# Fitting a minibinder to an AP2/ERF domain-containing protein

The starting design is an 81-residue helical minibinder that rests its second and third helices against an AP2/ERF domain-containing protein. Every structure and binding effect described here comes from computation, not measurement.

Target sequence: MEKLKGVFKAYKKNGEAYYRSSITYKNKHISLGSFKNPELAHKAYLEAYEIFFNKNTTLLGYCEDHILSFEKWVILHNFRDNGYYFGNPIYLHKYYFSYYLDPQTELKFDADDLFYYASHKIHRKNGYFYVNDYGFQQNILNRYGIRNFAVKDRDYRFKNGDEYDFRHYNIEIINPYYGVCQEFRKNKLVYVARINIHGTWTIGVYSSPVKAAIAYNKAVDFVLAHGISSKNYVKNYIEELNSTQYQEIYSSIKISKKLKELAKKKTN

Starting binder: MEKFDIDIKDFKSYSDIKKFLEKFYPNGSIFDLLELLALLMRKLRKRLKKTKDPKEKEEIEQIINALTDIFLKLMKKKQNQ

Predicted structure:
């Protein structure tokens, strides 16, 4: 009876046999997966052997006929080429890395994100990417200063046109604050604060995005104080101000009579 | 909350950063050191975006590259533990 290299028979709790595949490379014992028959397990071993010892394969050489998962394919190529074994489909370049969701989807990150994405798997849902962190799904855009409900090309953009490239040089934040958009009016850049009180209403027009953001916060405070508790407003955090500086600006902002009347009127 | 209150202006060279990190390492885990390196690189990239002086930009880029090299070496050391 000829023994297949890299194949180890095992049994499920119900007594059903299955076959584990593994390979050793640079003193690391690597699991290649579990399979229903020994021939598949051996083929996975042969694919990994070709990656490590024949070194004629590339990431782009992956095809549907391969027994190795694409995730494992990336992990093994990175270990071969760069000497790092990650549990996630990460491929290192000199000063950045790629995270592959599938053969057609390559995300790019600066090296400072490596520790985070080496331990947090990226998932795709309904057109966005997220990680599970402390039991919650966190949109990865938030790490790059992109607020929830930000609109691409209005509030942020990808400078090189690649929306899968999350390197810091590629991400431009246009409108970082809730309720605030920059606009050109009479050849001047202004910042318009707006709030939704059953329809969108202008709070004011400001020369400073910080002042516009605080105006939004003050309008939210007024609305919540006067009984519109069913709206989930999120207030802006102004990282560059201490509490004294914030209060000085906050106190200077006037909320119009019309907006105060609108906030007191409820529509069901 | 930020674990380390570090101002990059206190470091004159790559060697100063290395000495600081080596001094910290005996008192913290390799996990804490990796978090520190990631934080420093992120702060430097923020500063790089705001910097217009070409000489200062080049200095910041060199520091980021050095921190990246240290970070990758530590990641490999953690993998071998």

On helix 2, the binder's Phe31 and Leu34 lean on target Phe115. Its Arg42 and Arg45 form salt bridges with an acidic patch made of target Asp110, Asp112 and Asp113, while its Lys46 pairs with target Glu239. Helix 3 covers a more hydrophobic surface that includes target Tyr84, Phe86, Leu92, Tyr95, Ala111 and Leu114.

Each trial mutates the binder and compares it with the reference, the best design up to that point.

## Along the two contact helices

Are T68E and F71S worth making? Probably not; binding is predicted to fall sharply. In the reference, binder Thr68 sits against target Tyr95 and Ala111, and binder Phe71 against target Leu114 and Phe115. The variant has no reliable pose. A charge on a largely nonpolar surface and the loss of a big ring could both hurt, but their effects cannot be separated.

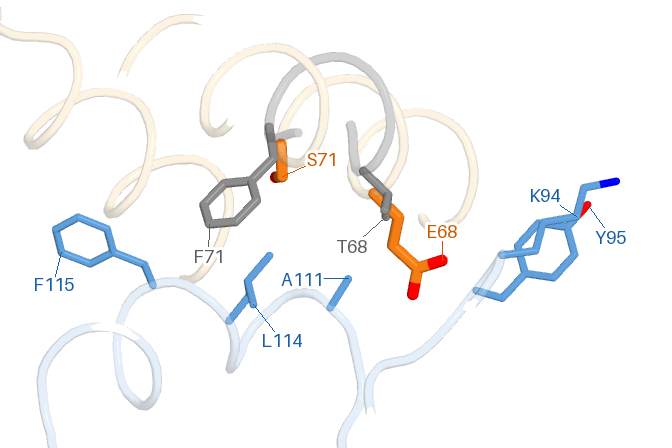
T68E and F71S near target Tyr95, Ala111, Leu114 and Phe115, with old side chains in gray, new ones in orange and target residues in blue. The close-ups each come from a single predicted structure, whose polar contacts are dashed; the description keeps to bonds found in a majority of the models.

Is binding worse or better with R45L and K76P? Worse, the prediction says, and the binder's placement becomes uncertain. Leucine cannot reproduce the salt bridges from binder Arg45 to target Asp110 and Asp112. Proline replaces a lysine resting on target Tyr84 and may also distort helix 3.

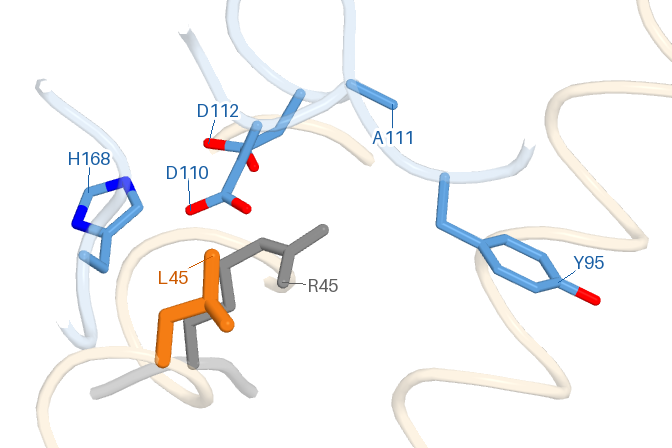
R45L laid onto the earlier design's pose, near target Asp110, Asp112 and His168.

If E35D and L72V were the only differences from the reference, would binding remain the same? Yes, it is expected to stay about level. Binder residue 35 only grazes target Phe115 in either form. Valine gives up Leu72's packing on target Tyr84 and Leu92 and its backbone hydrogen bond to Tyr84, while binder Arg42 loses a hydrogen bond to the backbone of target Arg143. The contacts do not explain why this costs so little.

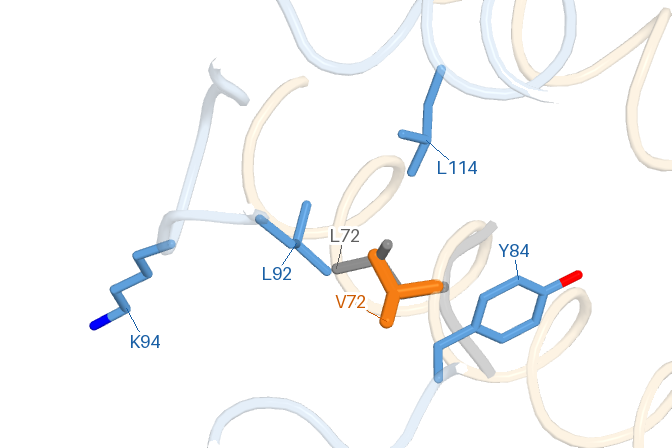
L72V beside target Tyr84, Leu92 and Leu114.

What about K49N with D69L, is that worthwhile? Not for binding; little change is expected. Binder Lys49 hydrogen-bonds to the backbone of target His168 and Ile171, whereas the shorter asparagine just brushes His168. Leu69, however, packs on target Tyr95, which the aspartate hardly reaches. A gain may be offsetting a loss, and the starting design remains the reference.

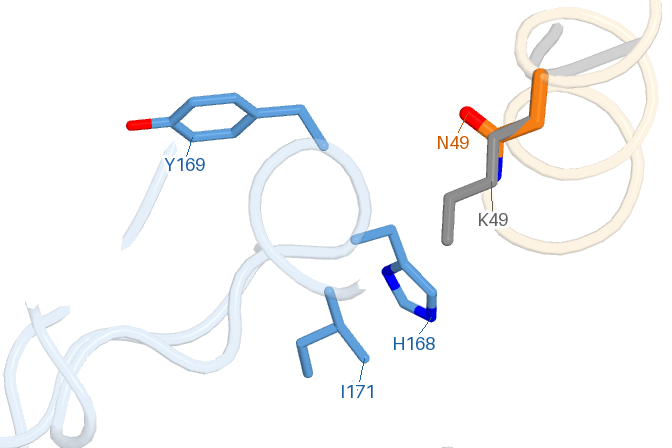
K49N near target His168, Tyr169 and Ile171.

## Around the target's acidic patch

How does binding to the target fare with R45M and N65T? Worse, as modelled, with no dependable pose. Methionine has much of arginine's reach but no charge to offer target Asp110 and Asp112. Threonine also replaces binder Asn65, which rests on target Tyr95, so either mutation could be responsible.

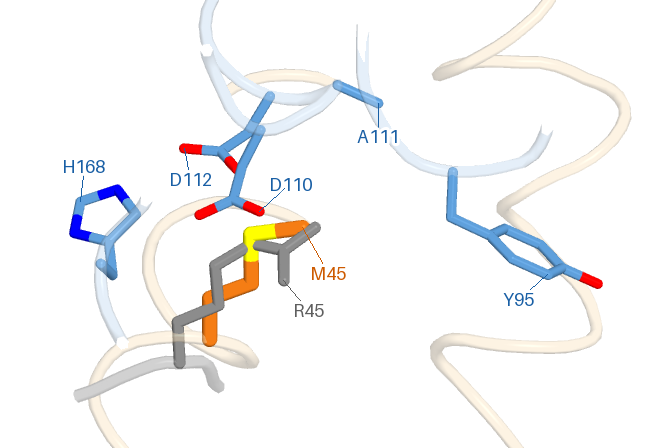
R45M overlaid on the earlier design's pose, near target Asp110, Asp112 and His168.

Would binding stay the same with R45N and N65I? No, it is predicted to decrease, again without a settled pose. Asparagine is polar, but it is neutral and probably too short to stand in for arginine at the target's aspartates. Isoleucine might seem a good neighbor for target Tyr95, yet any benefit is insufficient.

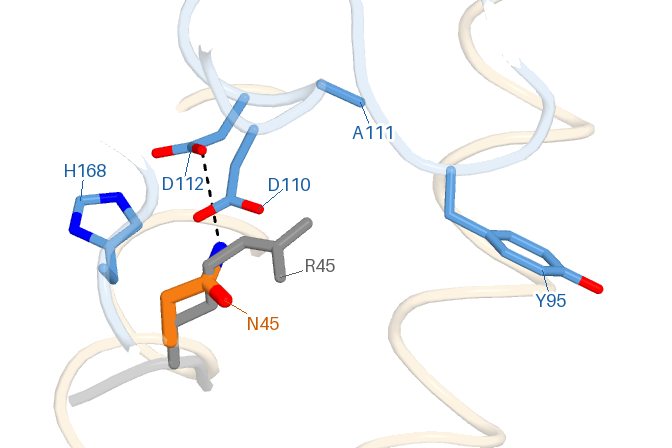
R45N with target Asp110, Asp112 and His168 nearby.

Is it worth trying R42S together with R45L? Probably not; a large drop in binding is predicted. The pair removes the binder's salt bridges to target Asp110, Asp112 and Asp113, and no convincing pose emerges. The drop exceeds that for R45L with K76P, which suggests that the two arginines share the job of complementing the acidic patch.

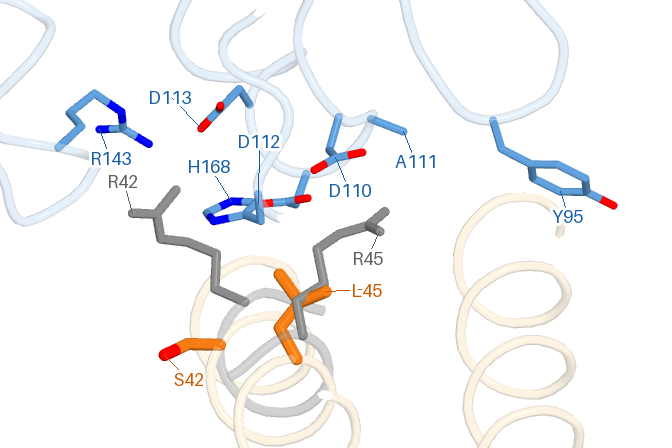
R42S and R45L laid onto the earlier design's pose, near target Asp110, Asp112, Asp113 and Arg143.

## From target Tyr95 to the rim

Is binding worse or better with L34I and T68I? Better, by the computation. Binder Ile34 keeps leucine's contact with target Phe115, and Ile68 keeps threonine's with target Tyr95 and Ala111. Trading a hydroxyl for hydrocarbon plausibly suits that nonpolar spot, although neither mutation is tested alone.

Elsewhere, binder Lys76 gains contact with target Gly83, Met75 leaves target Phe86, and Arg42 loosens its hold on target Asp112 and Arg143. Both mutations carry forward into the new reference.

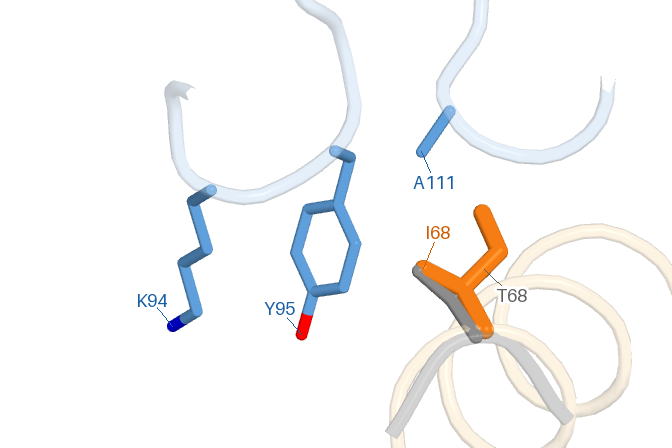
T68I beside target Lys94, Tyr95 and Ala111.

With R45E and L72P as the only differences, would binding hold steady? No, it is expected to fall steeply, and the pose is unresolved. Glutamate puts a negative charge where arginine pairs with target Asp110 and Asp112, inviting repulsion. Proline may bend helix 3 just where binder Leu72 meets target Tyr84 and Leu92.

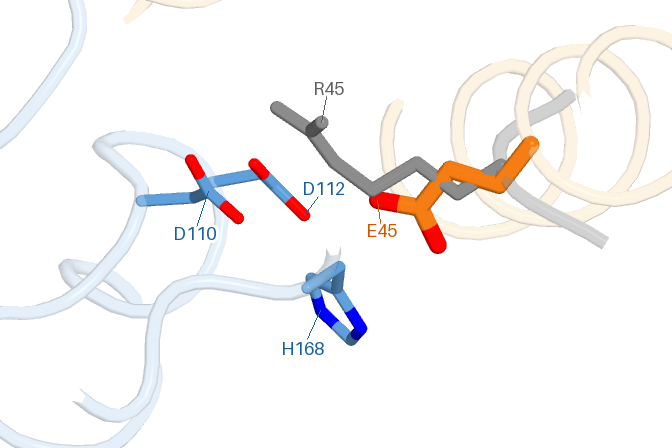
R45E placed on the earlier design's pose, near target Asp110, Asp112 and His168.

Would R42Q and K76V pay off? Not in binding, which is predicted to stay much the same. In this reference, binder Arg42 lies near the like charge of target Arg143, and glutamine removes that pairing while making only glancing contact. Val76 keeps lysine's packing on target Tyr84 but not on Gly83. Other contacts fade, including binder Phe31 on target Phe115. With Arg45 present, Arg42 appears replaceable.

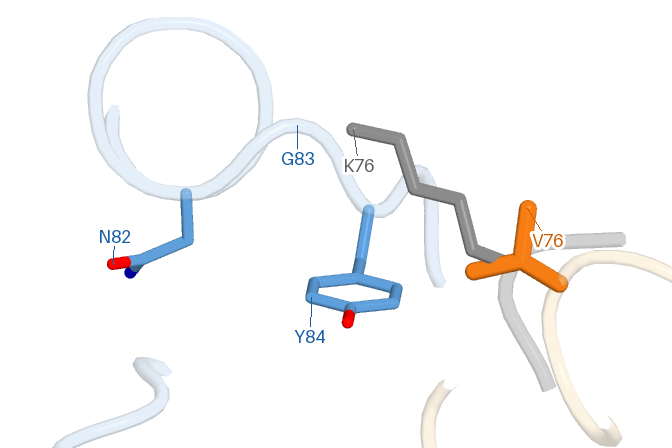
K76V near target Asn82, Gly83 and Tyr84.

Which way does binding move with A38N and K49L? It is predicted to get much worse, and the binder finds no clear position. Binder Ala38 sits just at the edge of target Asp112 and Phe115, where a larger polar group may not fit. Leucine, meanwhile, cannot make Lys49's side-chain hydrogen bond to the backbone of target Ile171.

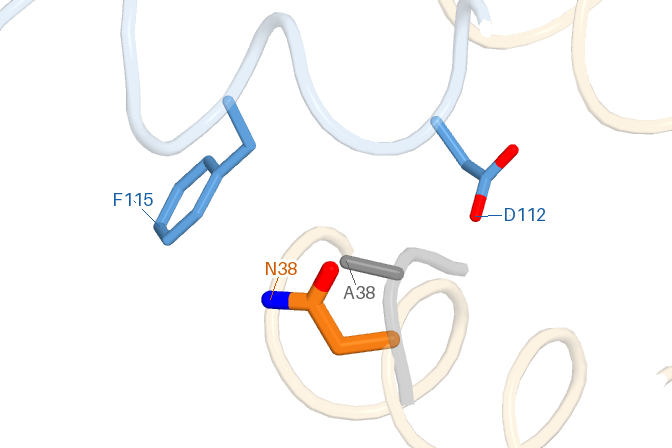
A38N overlaid on the earlier design's pose, near target Asp112 and Phe115.

If K49L came with L72M instead, would binding match the reference? No, a decrease is predicted. Binder Leu49 still packs on target His168 but loses the bond to Ile171. Met72 keeps target Leu92 while losing both packing and hydrogen bonding to Tyr84. Similar losses are tolerated in the K49N and L72V trials, so their combination may be what matters. The milder drop here also hints that A38N contributes to the previous result.

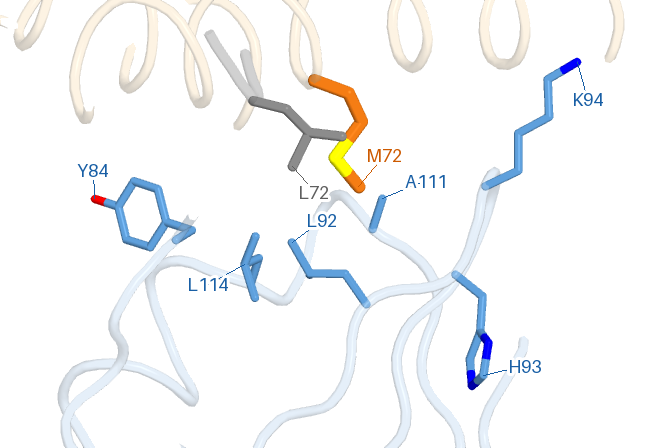
L72M among target Tyr84, Leu92 and Leu114.

## Around target Asp112 and Phe115

Is there a case for R45H with F71L? Not on binding grounds; no real change is expected. Binder His45 packs on target Asp110 and His168 without arginine's salt bridges, but binder Arg42 now forms bridges to target Asp112 and Asp113. Similarly, Leu71 gives up phenylalanine's packing on target Leu114 and Phe115, while binder Met75 picks up Leu114. Neighbors seem to compensate in both places, so losing Arg45 need not be costly.

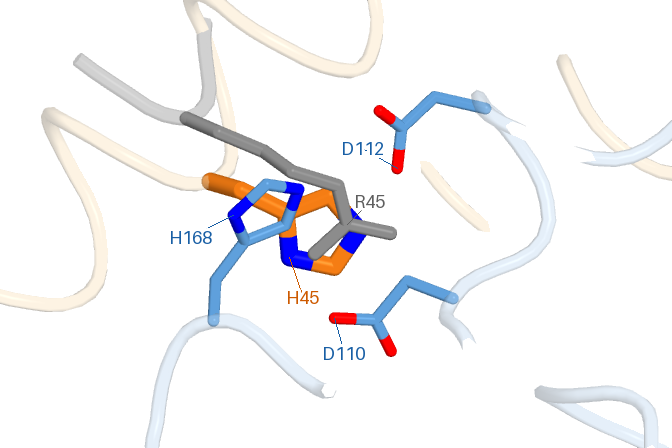
R45H beside target Asp110, Asp112 and His168.

Do K18Q and K78Y weaken or strengthen binding? They strengthen it, in the prediction. Binder residue 18, on helix 1, has no lasting target contact before or after. Neither does Lys78, but Tyr78 packs on target Phe115, and binder Met75 gains contact with target Leu114 and Phe115. The added ring is the likelier cause, since it extends the hydrophobic interface. Both mutations join the reference.

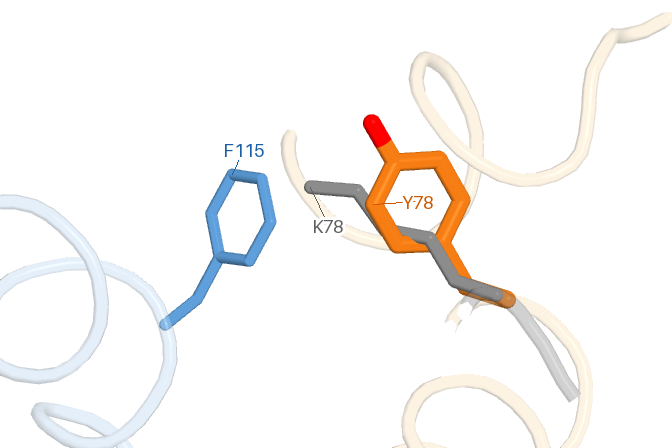
K78Y next to target Phe115.

Would I6V and I68S leave binding where it is? No, a large decrease is predicted. Binder residue 6 lies in a loop and makes no steady target contact either way. Ser68 still meets target Tyr95 but loses Ala111, and binder Phe71 comes off target Phe115. Serine is probably too small and polar to fill this spot, though an effect of I6V on the fold cannot be excluded.

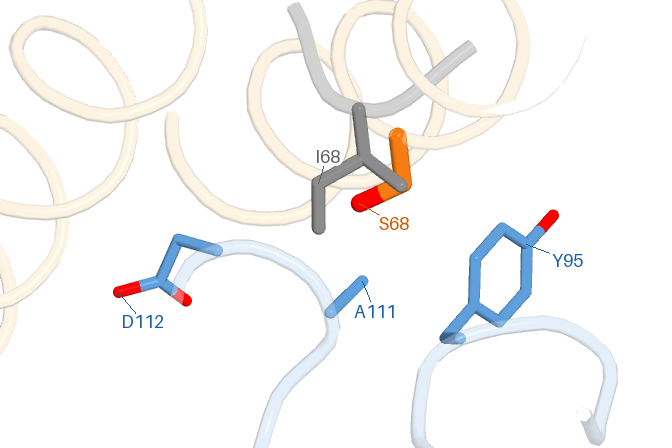
I68S near target Tyr95, Ala111 and Asp112.

Are M41L and F71L worth adding? Probably, yes; a gain in binding is predicted. Binder Leu41 packs on target Asp112 as methionine does. Leu71 gives up the contact with target Phe115 and only skims Ala111 and Asp112.

The new contacts appear elsewhere: binder Asp69 packs against and hydrogen-bonds to target Tyr95, and Met75 regains target Phe86. A smaller residue 71 may let helix 3 settle differently, but F71L brings no net gain alongside R45H, so it cannot take sole credit. Both mutations are kept.

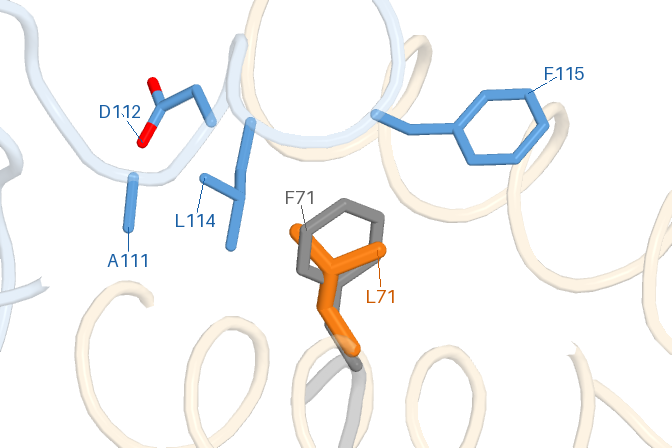
F71L among target Ala111, Asp112, Leu114 and Phe115.

## What this target wants from a binder

The best design overall carries K18Q, L34I, M41L, T68I, F71L and K78Y. It is predicted to bind far better than the starting design, and its interface is modelled with confidence.

Final binder: MEKFDIDIKDFKSYSDIQKFLEKFYPNGSIFDLIELLALLLRKLRKRLKKTKDPKEKEEIEQIINALIDILLKLMKKYQNQ

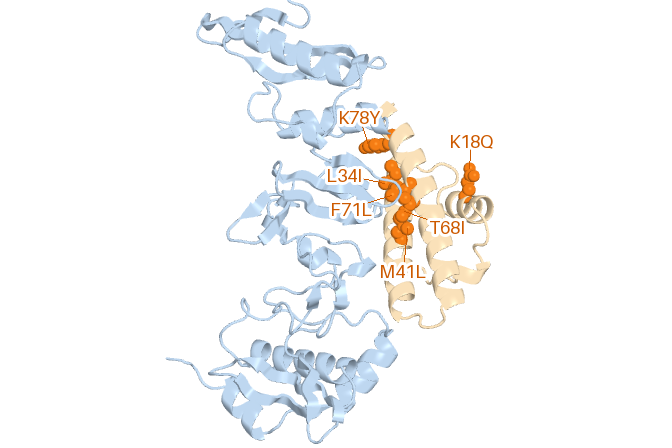
The whole final complex, with the target in pale blue, the binder in pale orange and side chains that differ from the start as orange spheres.

The predictions favor hydrophobic coverage of target Phe115, supplied by binder Phe31, Ile34, Met75 and Tyr78. They also favor a substantial nonpolar side chain such as isoleucine at binder position 68, against target Tyr95 and Ala111. Binder Asp69 adds a hydrogen bond to Tyr95, while Leu72, Lys76 and Gln79 engage the region around target Tyr84. Leucine serves at binder positions 41 and 71, so the latter needs no aromatic ring.

At the acidic patch, the predictions favor a positive charge, preferably binder Arg45 reaching target Asp110 and Asp112. The only tolerated replacement is histidine, in a variant where binder Arg42 takes over the salt bridging. At the rim, binder Lys46 pairs with target Glu239, and position 49 fares better with a polar side chain than with leucine.

With the caveat that all mutations come in pairs, the predictions argue against removing or reversing the positive charge facing the aspartates, placing serine or glutamate at binder position 68, shrinking position 71 to serine, enlarging Ala38 to asparagine, or putting proline in helix 3.